Substitutions in a nanobody against a Chromobacteriaceae lipoprotein

Target lipoprotein: MKKLAALAVLPLIACSKFHGETWTATKDMPAFEQANDDLRNPVFTIKQGEACTPLDESVQKVYAYTKVRCSNKEGWVVDDAFQK

Starting nanobody binder, numbered sequentially: QVQLVESGGGLVQPGGSLRLSCAASRSLSDFWLVGWYRQAPGKERESVASHISTGKIFYADSVKGRFTISRDNAKNTVYLQMNSLKPEDTAVYYCTTIDLDEEKQSWGQGTQVTVSS

Modelled complex:
Amino acid sequence: MKKLAALAVLPLIACSKFHGETWTATKDMPAFEQANDDLRNPVFTIKQGEACTPLDESVQKVYAYTKVRCSNKEGWVVDDAFQK
Amino acid sequence: QVQLVESGGGLVQPGGSLRLSCAASRSLSDFWLVGWYRQAPGKERESVASHISTGKIFYADSVKGRFTISRDNAKNTVYLQMNSLKPEDTAVYYCTTIDLDEEKQSWGQGTQVTVSS
């Protein structure tokens, strides 16, 4: 008989103040690859009603960003247009 | 897609003023962001002023108090009023938009601003 050892996947939130919360987008907003003071080349759009998990925060000189995962996509948003 | 056409650039003395215009081929209400970026020779393109759909307006520290972004929705035109110009403001100024439905950013061809004695 083969025994399959299941490796436990440690949650990535162990180094974050976020604990797998679900936020619901209240409007469409773009997500960016980098949390810098340069809002260009959005990598995807979060749609109103979409469920996202917050992962991190970064306060830059001009913009304050929140990193979120929505489905299998991650990105930085400057909007806080979520129902938390 | 949107076409963006900048105008109003030119040569001006230090302390002078210019108003840049950016005519968009669509309603400005279609965009999550409308804004102005600039690129000086040998430097990276940088954000100057942006207006996002929440109503927030952002200015680079180097232009705060001197530059004002505004818009005329009836003309589909965004403006950058530039006062108290300095030689370090010399750059090509680009208008840009982000359209959430197309998930892309559009750029104009740029307008040259030269601040020199």
């Amino acid at each position: 008989m083969k025994k399959l050892a299941a490796l436990a996947v440690l949650p990535l939130i162990a180094c974050s103040k976020f604990h797998g919360e679900t936020w619901t987008a209240t409007k469409d907003m773009p997500a960016f690859e980098q949390a810098n003071d340069d809002l260009r080349n959005p990598v995807f759009t979060i749609k109103q009603g979409e469920a996202c998990t917050p992962l991190d925060e970064s306060v830059q000189k001009v913009y304050a960003y929140t990193k979120v995962r929505c489905s299998n996509k991650e990105g930085w948003v400057v909007d806080d247009a979520f129902q938390k | 897609q949107v076409q963006l056409v900048e105008s109003g650039g030119g040569l001006v003395q230090p302390g002078g003023s210019l108003r840049l215009s950016c005519a968009a081929s669509r309603s400005l209400s279609d965009f999550w962001l409308v804004g102005w970026y600039r690129q000086a020779p040998g430097k990276e393109r940088e954000s100057v002023a942006s207006h996002i759909s929440t109503g927030k307006i952002f200015y680079a520290d180097s232009v705060k108090g001197r530059f004002t972004i505004s818009r005329d929705n009836a003309k589909n035109t965004v403006y950058l009023q530039m006062n108290s110009l300095k030689p370090e403001d010399t750059a090509v100024y680009y208008c840009t938009t982000i359209d959430l439905d197309e998930e892309k950013q559009s750029w104009g061809q740029g307008t040259q601003v030269t601040v020199s004695s």

All structures and binding effects described here, however plausible, are computed rather than measured.

1. The mutant carries Trp32→Arg in CDR1; predicted affinity falls sharply relative to the starting design. Trp32 rests against target Pro30, Phe32, Leu39 and Val78 and hydrogen-bonds to Asp79. With arginine, no reliable binding mode emerges. Although it could pair with the aspartate, it probably cannot replace a broad ring on this largely nonpolar patch.

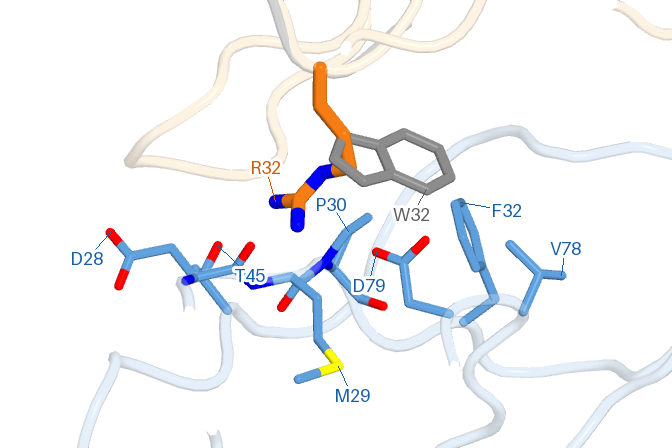
Trp32→Arg overlaid on the earlier pose near target Pro30, Phe32, Val78 and Asp79, with the old side chain gray, the new one orange and target residues blue. These views use one predicted model apiece and draw its polar contacts as dashes; only those that persist from model to model count as bonds in the text.

2. Carrying Leu33→Gly in CDR1, the binder is expected to attach more firmly. The leucine's contact with target Leu39 disappears, along with a few neighboring interactions, but binder Ser47, Thr54 and Asp61 newly engage target Tyr63, Lys27 and Lys61, respectively. Glycine makes no stable contact itself, so removing bulk may let the binder settle differently. This mutant becomes the working design.

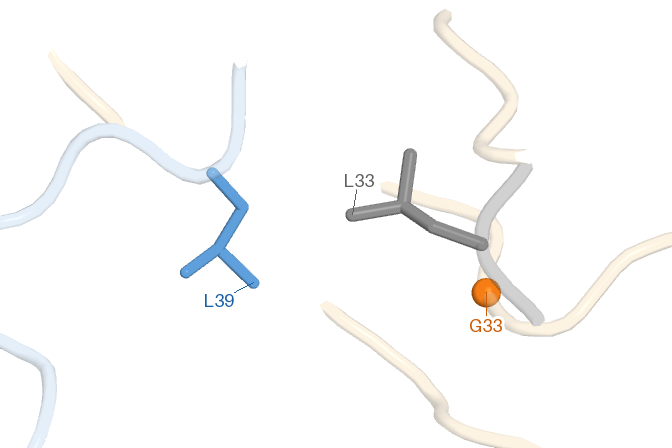
Leu33→Gly beside target Leu39.

3. Judged against the working design, Glu103→Met in CDR3 confers essentially no change in predicted binding. Methionine lies along target Pro42, Val43, Phe44 and Thr45, where glutamate had no persistent partner. Losses elsewhere, including binder Trp107 against target Arg40, may offset the added packing. The substitution is not retained.

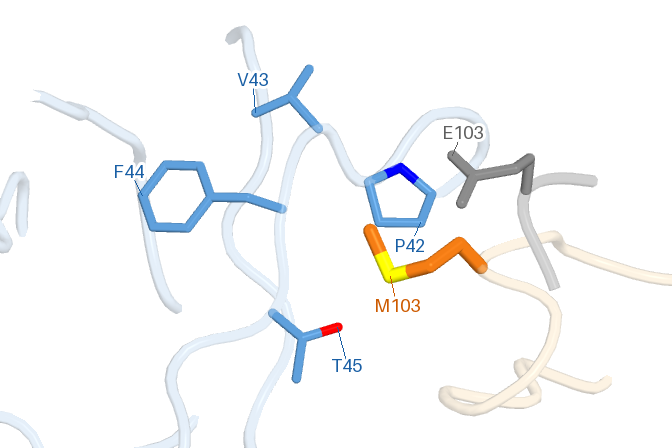
Glu103→Met with target Pro42, Val43, Phe44 and Thr45.

4. With Trp32→Ser, modelled affinity drops far below that of the working design. The tryptophan covers target Pro30, Leu39, Val78 and Asp79, whereas the serine mutant has no dependable pose. Since both a small polar residue and a long charged one fare badly here, the large aromatic surface appears to be what matters.

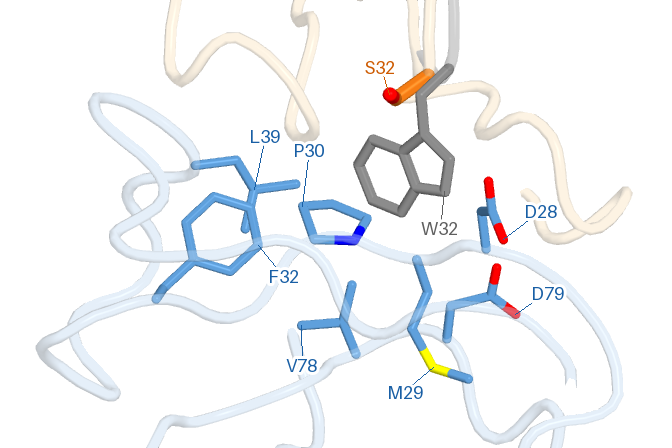
Trp32→Ser overlaid on the earlier pose, with target Pro30, Phe32, Leu39, Val78 and Asp79.

5. Bearing Phe58→Asn in CDR2 and Glu103→Asn in CDR3, the binder is predicted to attach less firmly. Asn58 still touches target Tyr63 and adds a hydrogen bond to Asp79, while position 103 remains disengaged and binder Asp61 stops packing against target Lys61. The new bond may be a poor exchange for an aromatic ring, but the two substitutions cannot be separated.

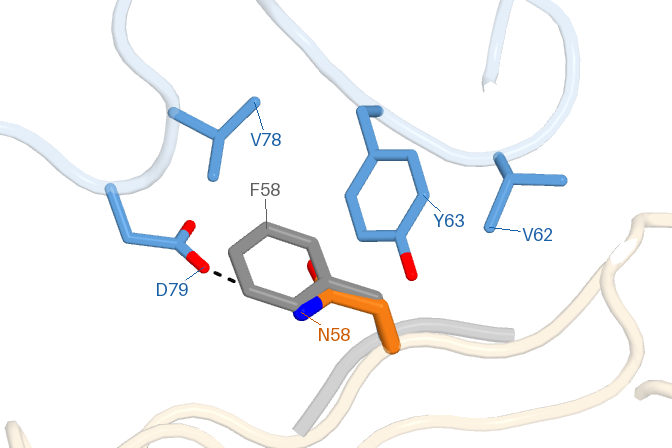
Phe58→Asn with target Val62, Tyr63, Val78 and Asp79.

6. Compared with the working design, Ile52→Tyr in CDR2 greatly diminishes predicted binding. Isoleucine sits against target Asp79, and the tyrosine mutant cannot be placed on the target with confidence. The longer, rigid side chain may not fit beside an aspartate that also bonds to binder Trp32.

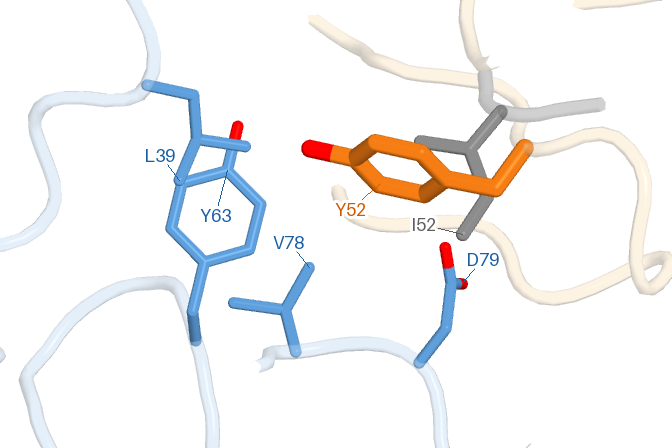
Ile52→Tyr with target Leu39, Tyr63, Val78 and Asp79.

7. The next mutant has Leu100→Lys in CDR3; computed affinity is much reduced. Leucine nestles against target Asp28, Met29, Pro30 and Thr45, and its backbone hydrogen-bonds to Thr45. Lysine leaves no convincing complex despite the nearby acid, suggesting that this site favors nonpolar packing over charge pairing.

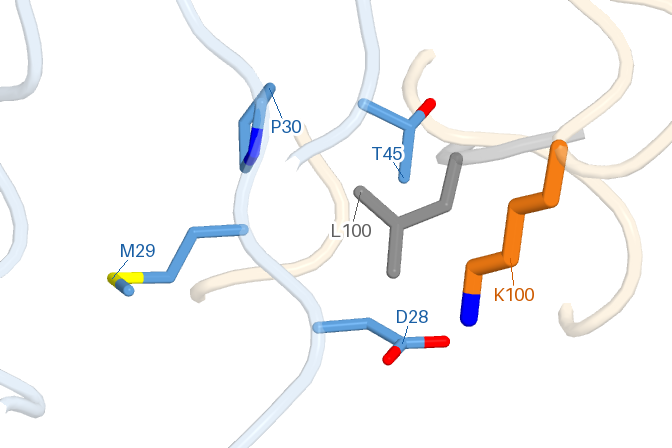
Leu100→Lys with target Asp28, Met29, Pro30 and Thr45.

8. Carrying Tyr59→Lys in CDR2 together with Leu100→Met, the binder is expected to attach far less firmly. Tyr59 only grazes target Lys61 and Val62, while Leu100 occupies the site around target Pro30. The mutant's placement is uncertain. Repulsion from target Lys61 or loss of leucine's branched shape could each contribute, and neither substitution is tested alone.

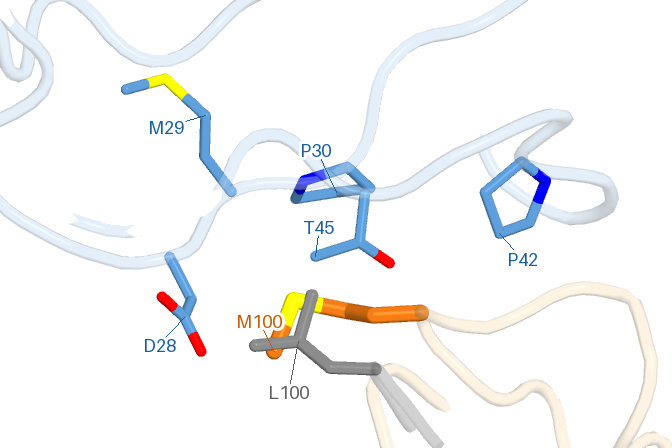
Leu100→Met with target Asp28, Met29, Pro30, Pro42 and Thr45.

9. Against the working design, Ser50→Asp with Phe58→Leu, both in CDR2, confers much weaker predicted binding. Asp50 keeps serine's hydrogen bond to target Tyr63 but not its packing, and Leu58 still meets that ring. Binder Asp61 loses both its backbone hydrogen bond and its packing with target Lys61. A partly buried charge, a missing aromatic ring or both may be responsible.

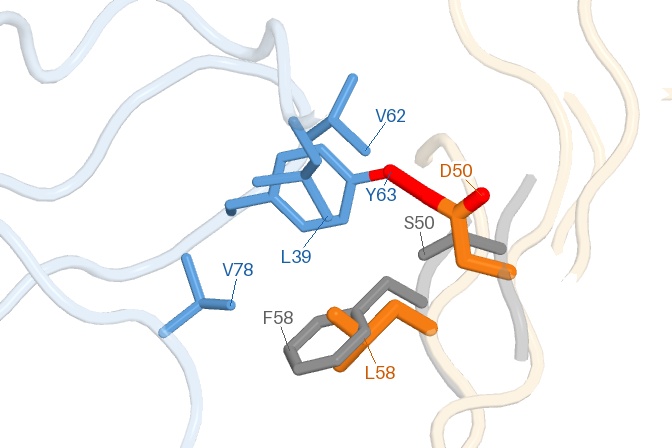
Ser50→Asp and Phe58→Leu with target Leu39, Val62, Tyr63 and Val78.

10. This mutant combines Ile98→Phe and Glu103→Met in CDR3; predicted affinity rises. Where isoleucine touched target Leu39, phenylalanine reaches Pro30, Phe32 and Pro42, and Met103 adds contact with target Pro42 and Phe44. Binder Trp32 also regains target Phe32. The pair plausibly covers the nonpolar surface more completely. Met103 alone was neutral, which points to Phe98 or to cooperation between them. Both enter the working design.

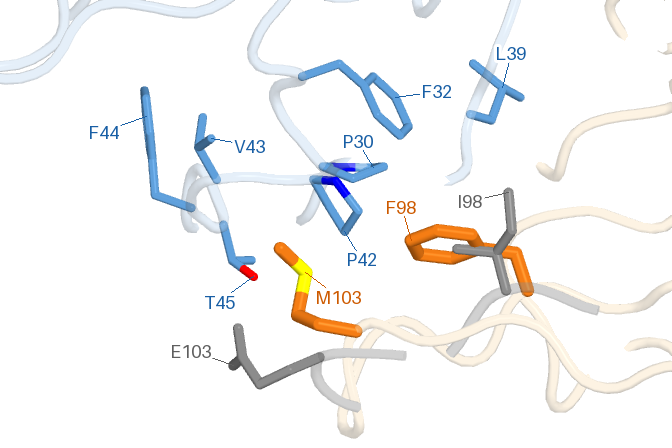
Ile98→Phe and Glu103→Met with target Pro30, Phe32, Leu39, Pro42 and Phe44.

11. With Thr54→Lys in CDR2 and Leu100→Asp, the binder is modelled as attaching much less firmly. Thr54 only skirts target Lys27, Asp79 and Ala81, whereas Leu100 is well seated. No credible pose remains. Asp100 would replace nonpolar packing with a negative charge near target Asp28, a likely penalty, though Lys54 may share the blame.

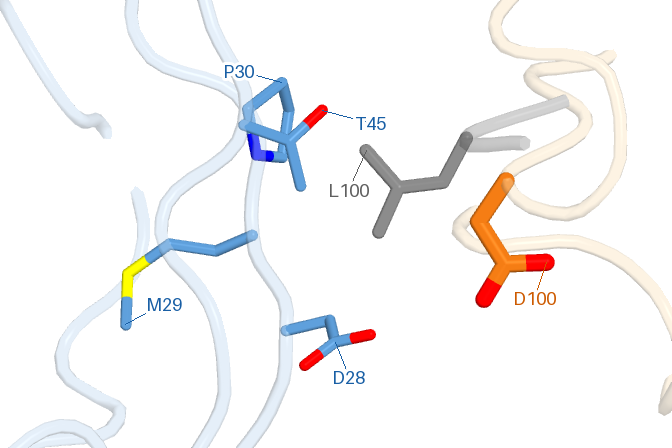
Leu100→Asp overlaid on the earlier pose, with target Asp28, Met29, Pro30 and Thr45.

12. Relative to the working design, Phe98→Tyr diminishes predicted binding. Phenylalanine's contacts with target Pro30, Phe32 and Pro42 give way to a glancing one with Leu39. The residues differ only by a hydroxyl, so the site probably lacks either room or a polar partner for it.

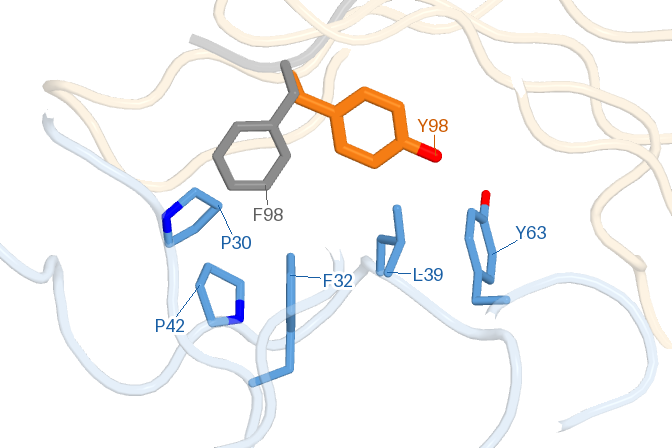
Phe98→Tyr with target Pro30, Phe32, Leu39 and Pro42.

13. The substitution is Ser50→Leu; computed affinity roughly matches the working design. Leucine gives up the hydrogen bond to target Tyr63 but lies against both Tyr63 and Leu39. Binder Ser47 shifts its own bond from target Tyr63 to the Asp37 backbone. Added packing seems to balance the lost bonding, and Ser50 is kept.

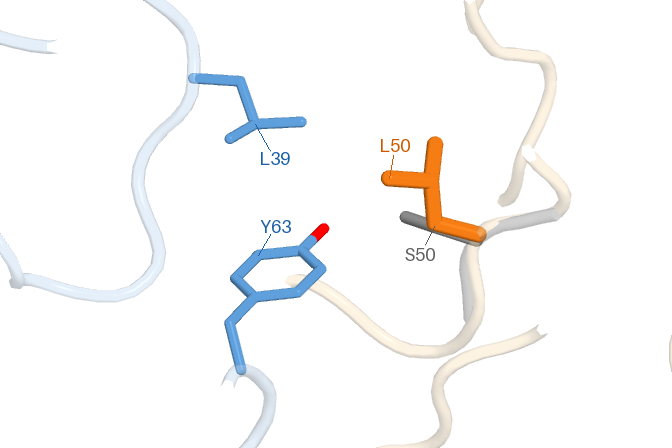
Ser50→Leu with target Leu39 and Tyr63.

14. Carrying Gln105→Leu in CDR3, the binder is predicted to hold the target more firmly. Glutamine merely brushes target Leu39 and Arg40, while leucine packs against both, presumably using the nonpolar stem of the arginine. Binder Tyr37 and the Arg45 backbone gain hydrogen bonds to target Asp38 and Arg40, respectively, and Met103 reaches target Pro30. Leu105 joins the working design.

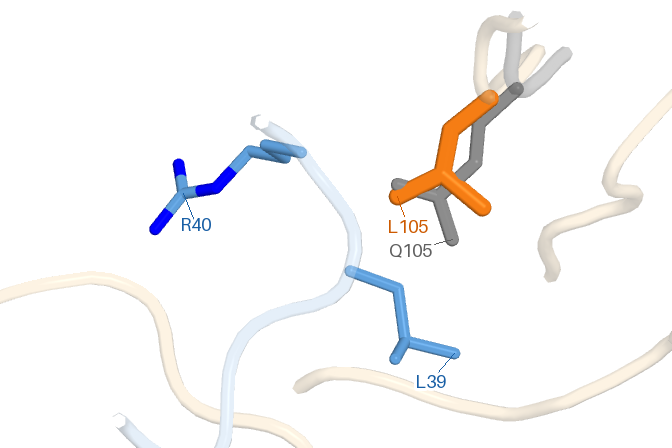
Gln105→Leu with target Leu39 and Arg40.

15. Judged against the working design, Ser50→Arg confers weaker predicted binding. Arginine preserves serine's hydrogen bond and packing with target Tyr63 and also reaches Leu39, but the backbone bond from binder Arg45 to target Arg40 is lost. The local contacts do not explain the decline. Since leucine is tolerated here, charge or extra length may be the cost.

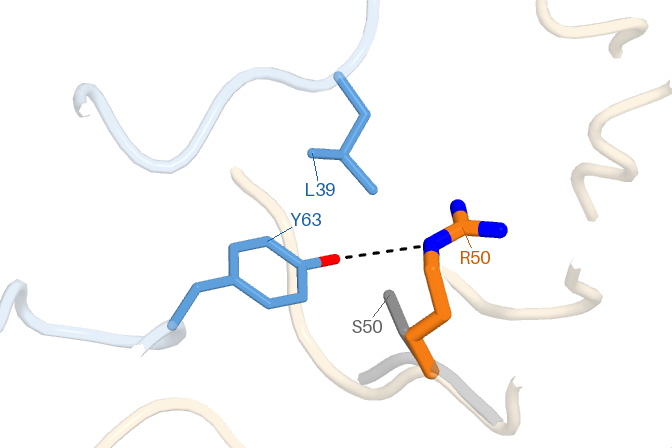
Ser50→Arg with target Leu39 and Tyr63.

16. The mutant pairs Trp32→Arg with Leu100→Glu; predicted affinity falls steeply. Both original residues flank target Pro30, with Trp32 also covering target Phe32, Val78 and Asp79, and Leu100 covering Asp28, Met29 and Thr45. With both charged, no trustworthy pose is found. Arg32 was already very damaging alone, so the share due to Glu100 is unknown.

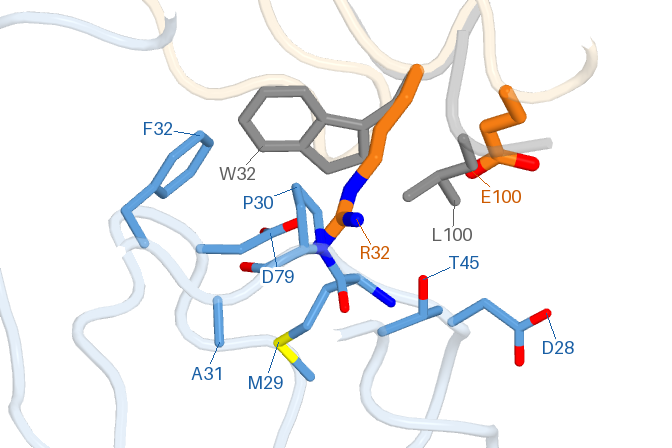
Trp32→Arg and Leu100→Glu overlaid on the earlier pose, with target Asp28, Met29, Pro30, Phe32, Thr45 and Asp79.

The best design overall is mutant 14, which carries Leu33→Gly, Ile98→Phe, Glu103→Met and Gln105→Leu. It is predicted to bind far better than the starting nanobody, and its interface is modelled with confidence.

Final sequence: QVQLVESGGGLVQPGGSLRLSCAASRSLSDFWGVGWYRQAPGKERESVASHISTGKIFYADSVKGRFTISRDNAKNTVYLQMNSLKPEDTAVYYCTTFDLDEMKLSWGQGTQVTVSS

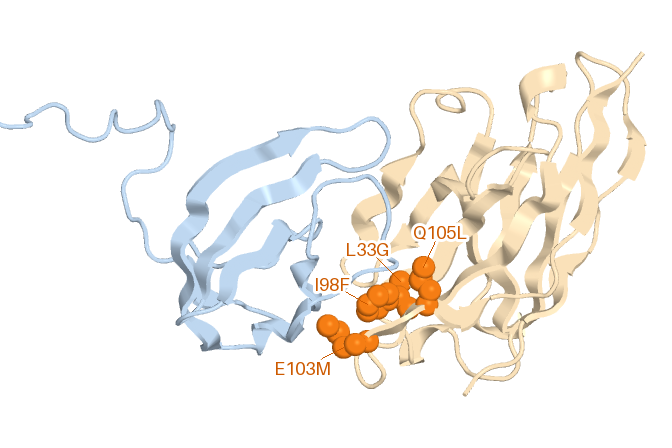
The final complex, with the target pale blue, the binder pale orange and side chains that differ from the start as orange spheres.

The predictions favor nonpolar coverage of the target surface around Pro30, Phe32 and Pro42. On the binder, this means tryptophan at 32, which also bonds to target Asp79, leucine at 100, and phenylalanine at 98 accompanied by methionine at 103. Leucine at 105 suits target Leu39 and Arg40, and glycine is preferred to leucine at 33. Beside target Tyr63, the models favor an uncharged serine or leucine at binder position 50 and, less certainly, phenylalanine at 58.

They disfavor charged replacements at binder positions 32, 50 and 100, even where a target acid lies nearby, as well as serine at 32 and tyrosine at 52 or 98. An added contact or hydrogen bond does not by itself improve predicted binding, and may come at the expense of interactions elsewhere.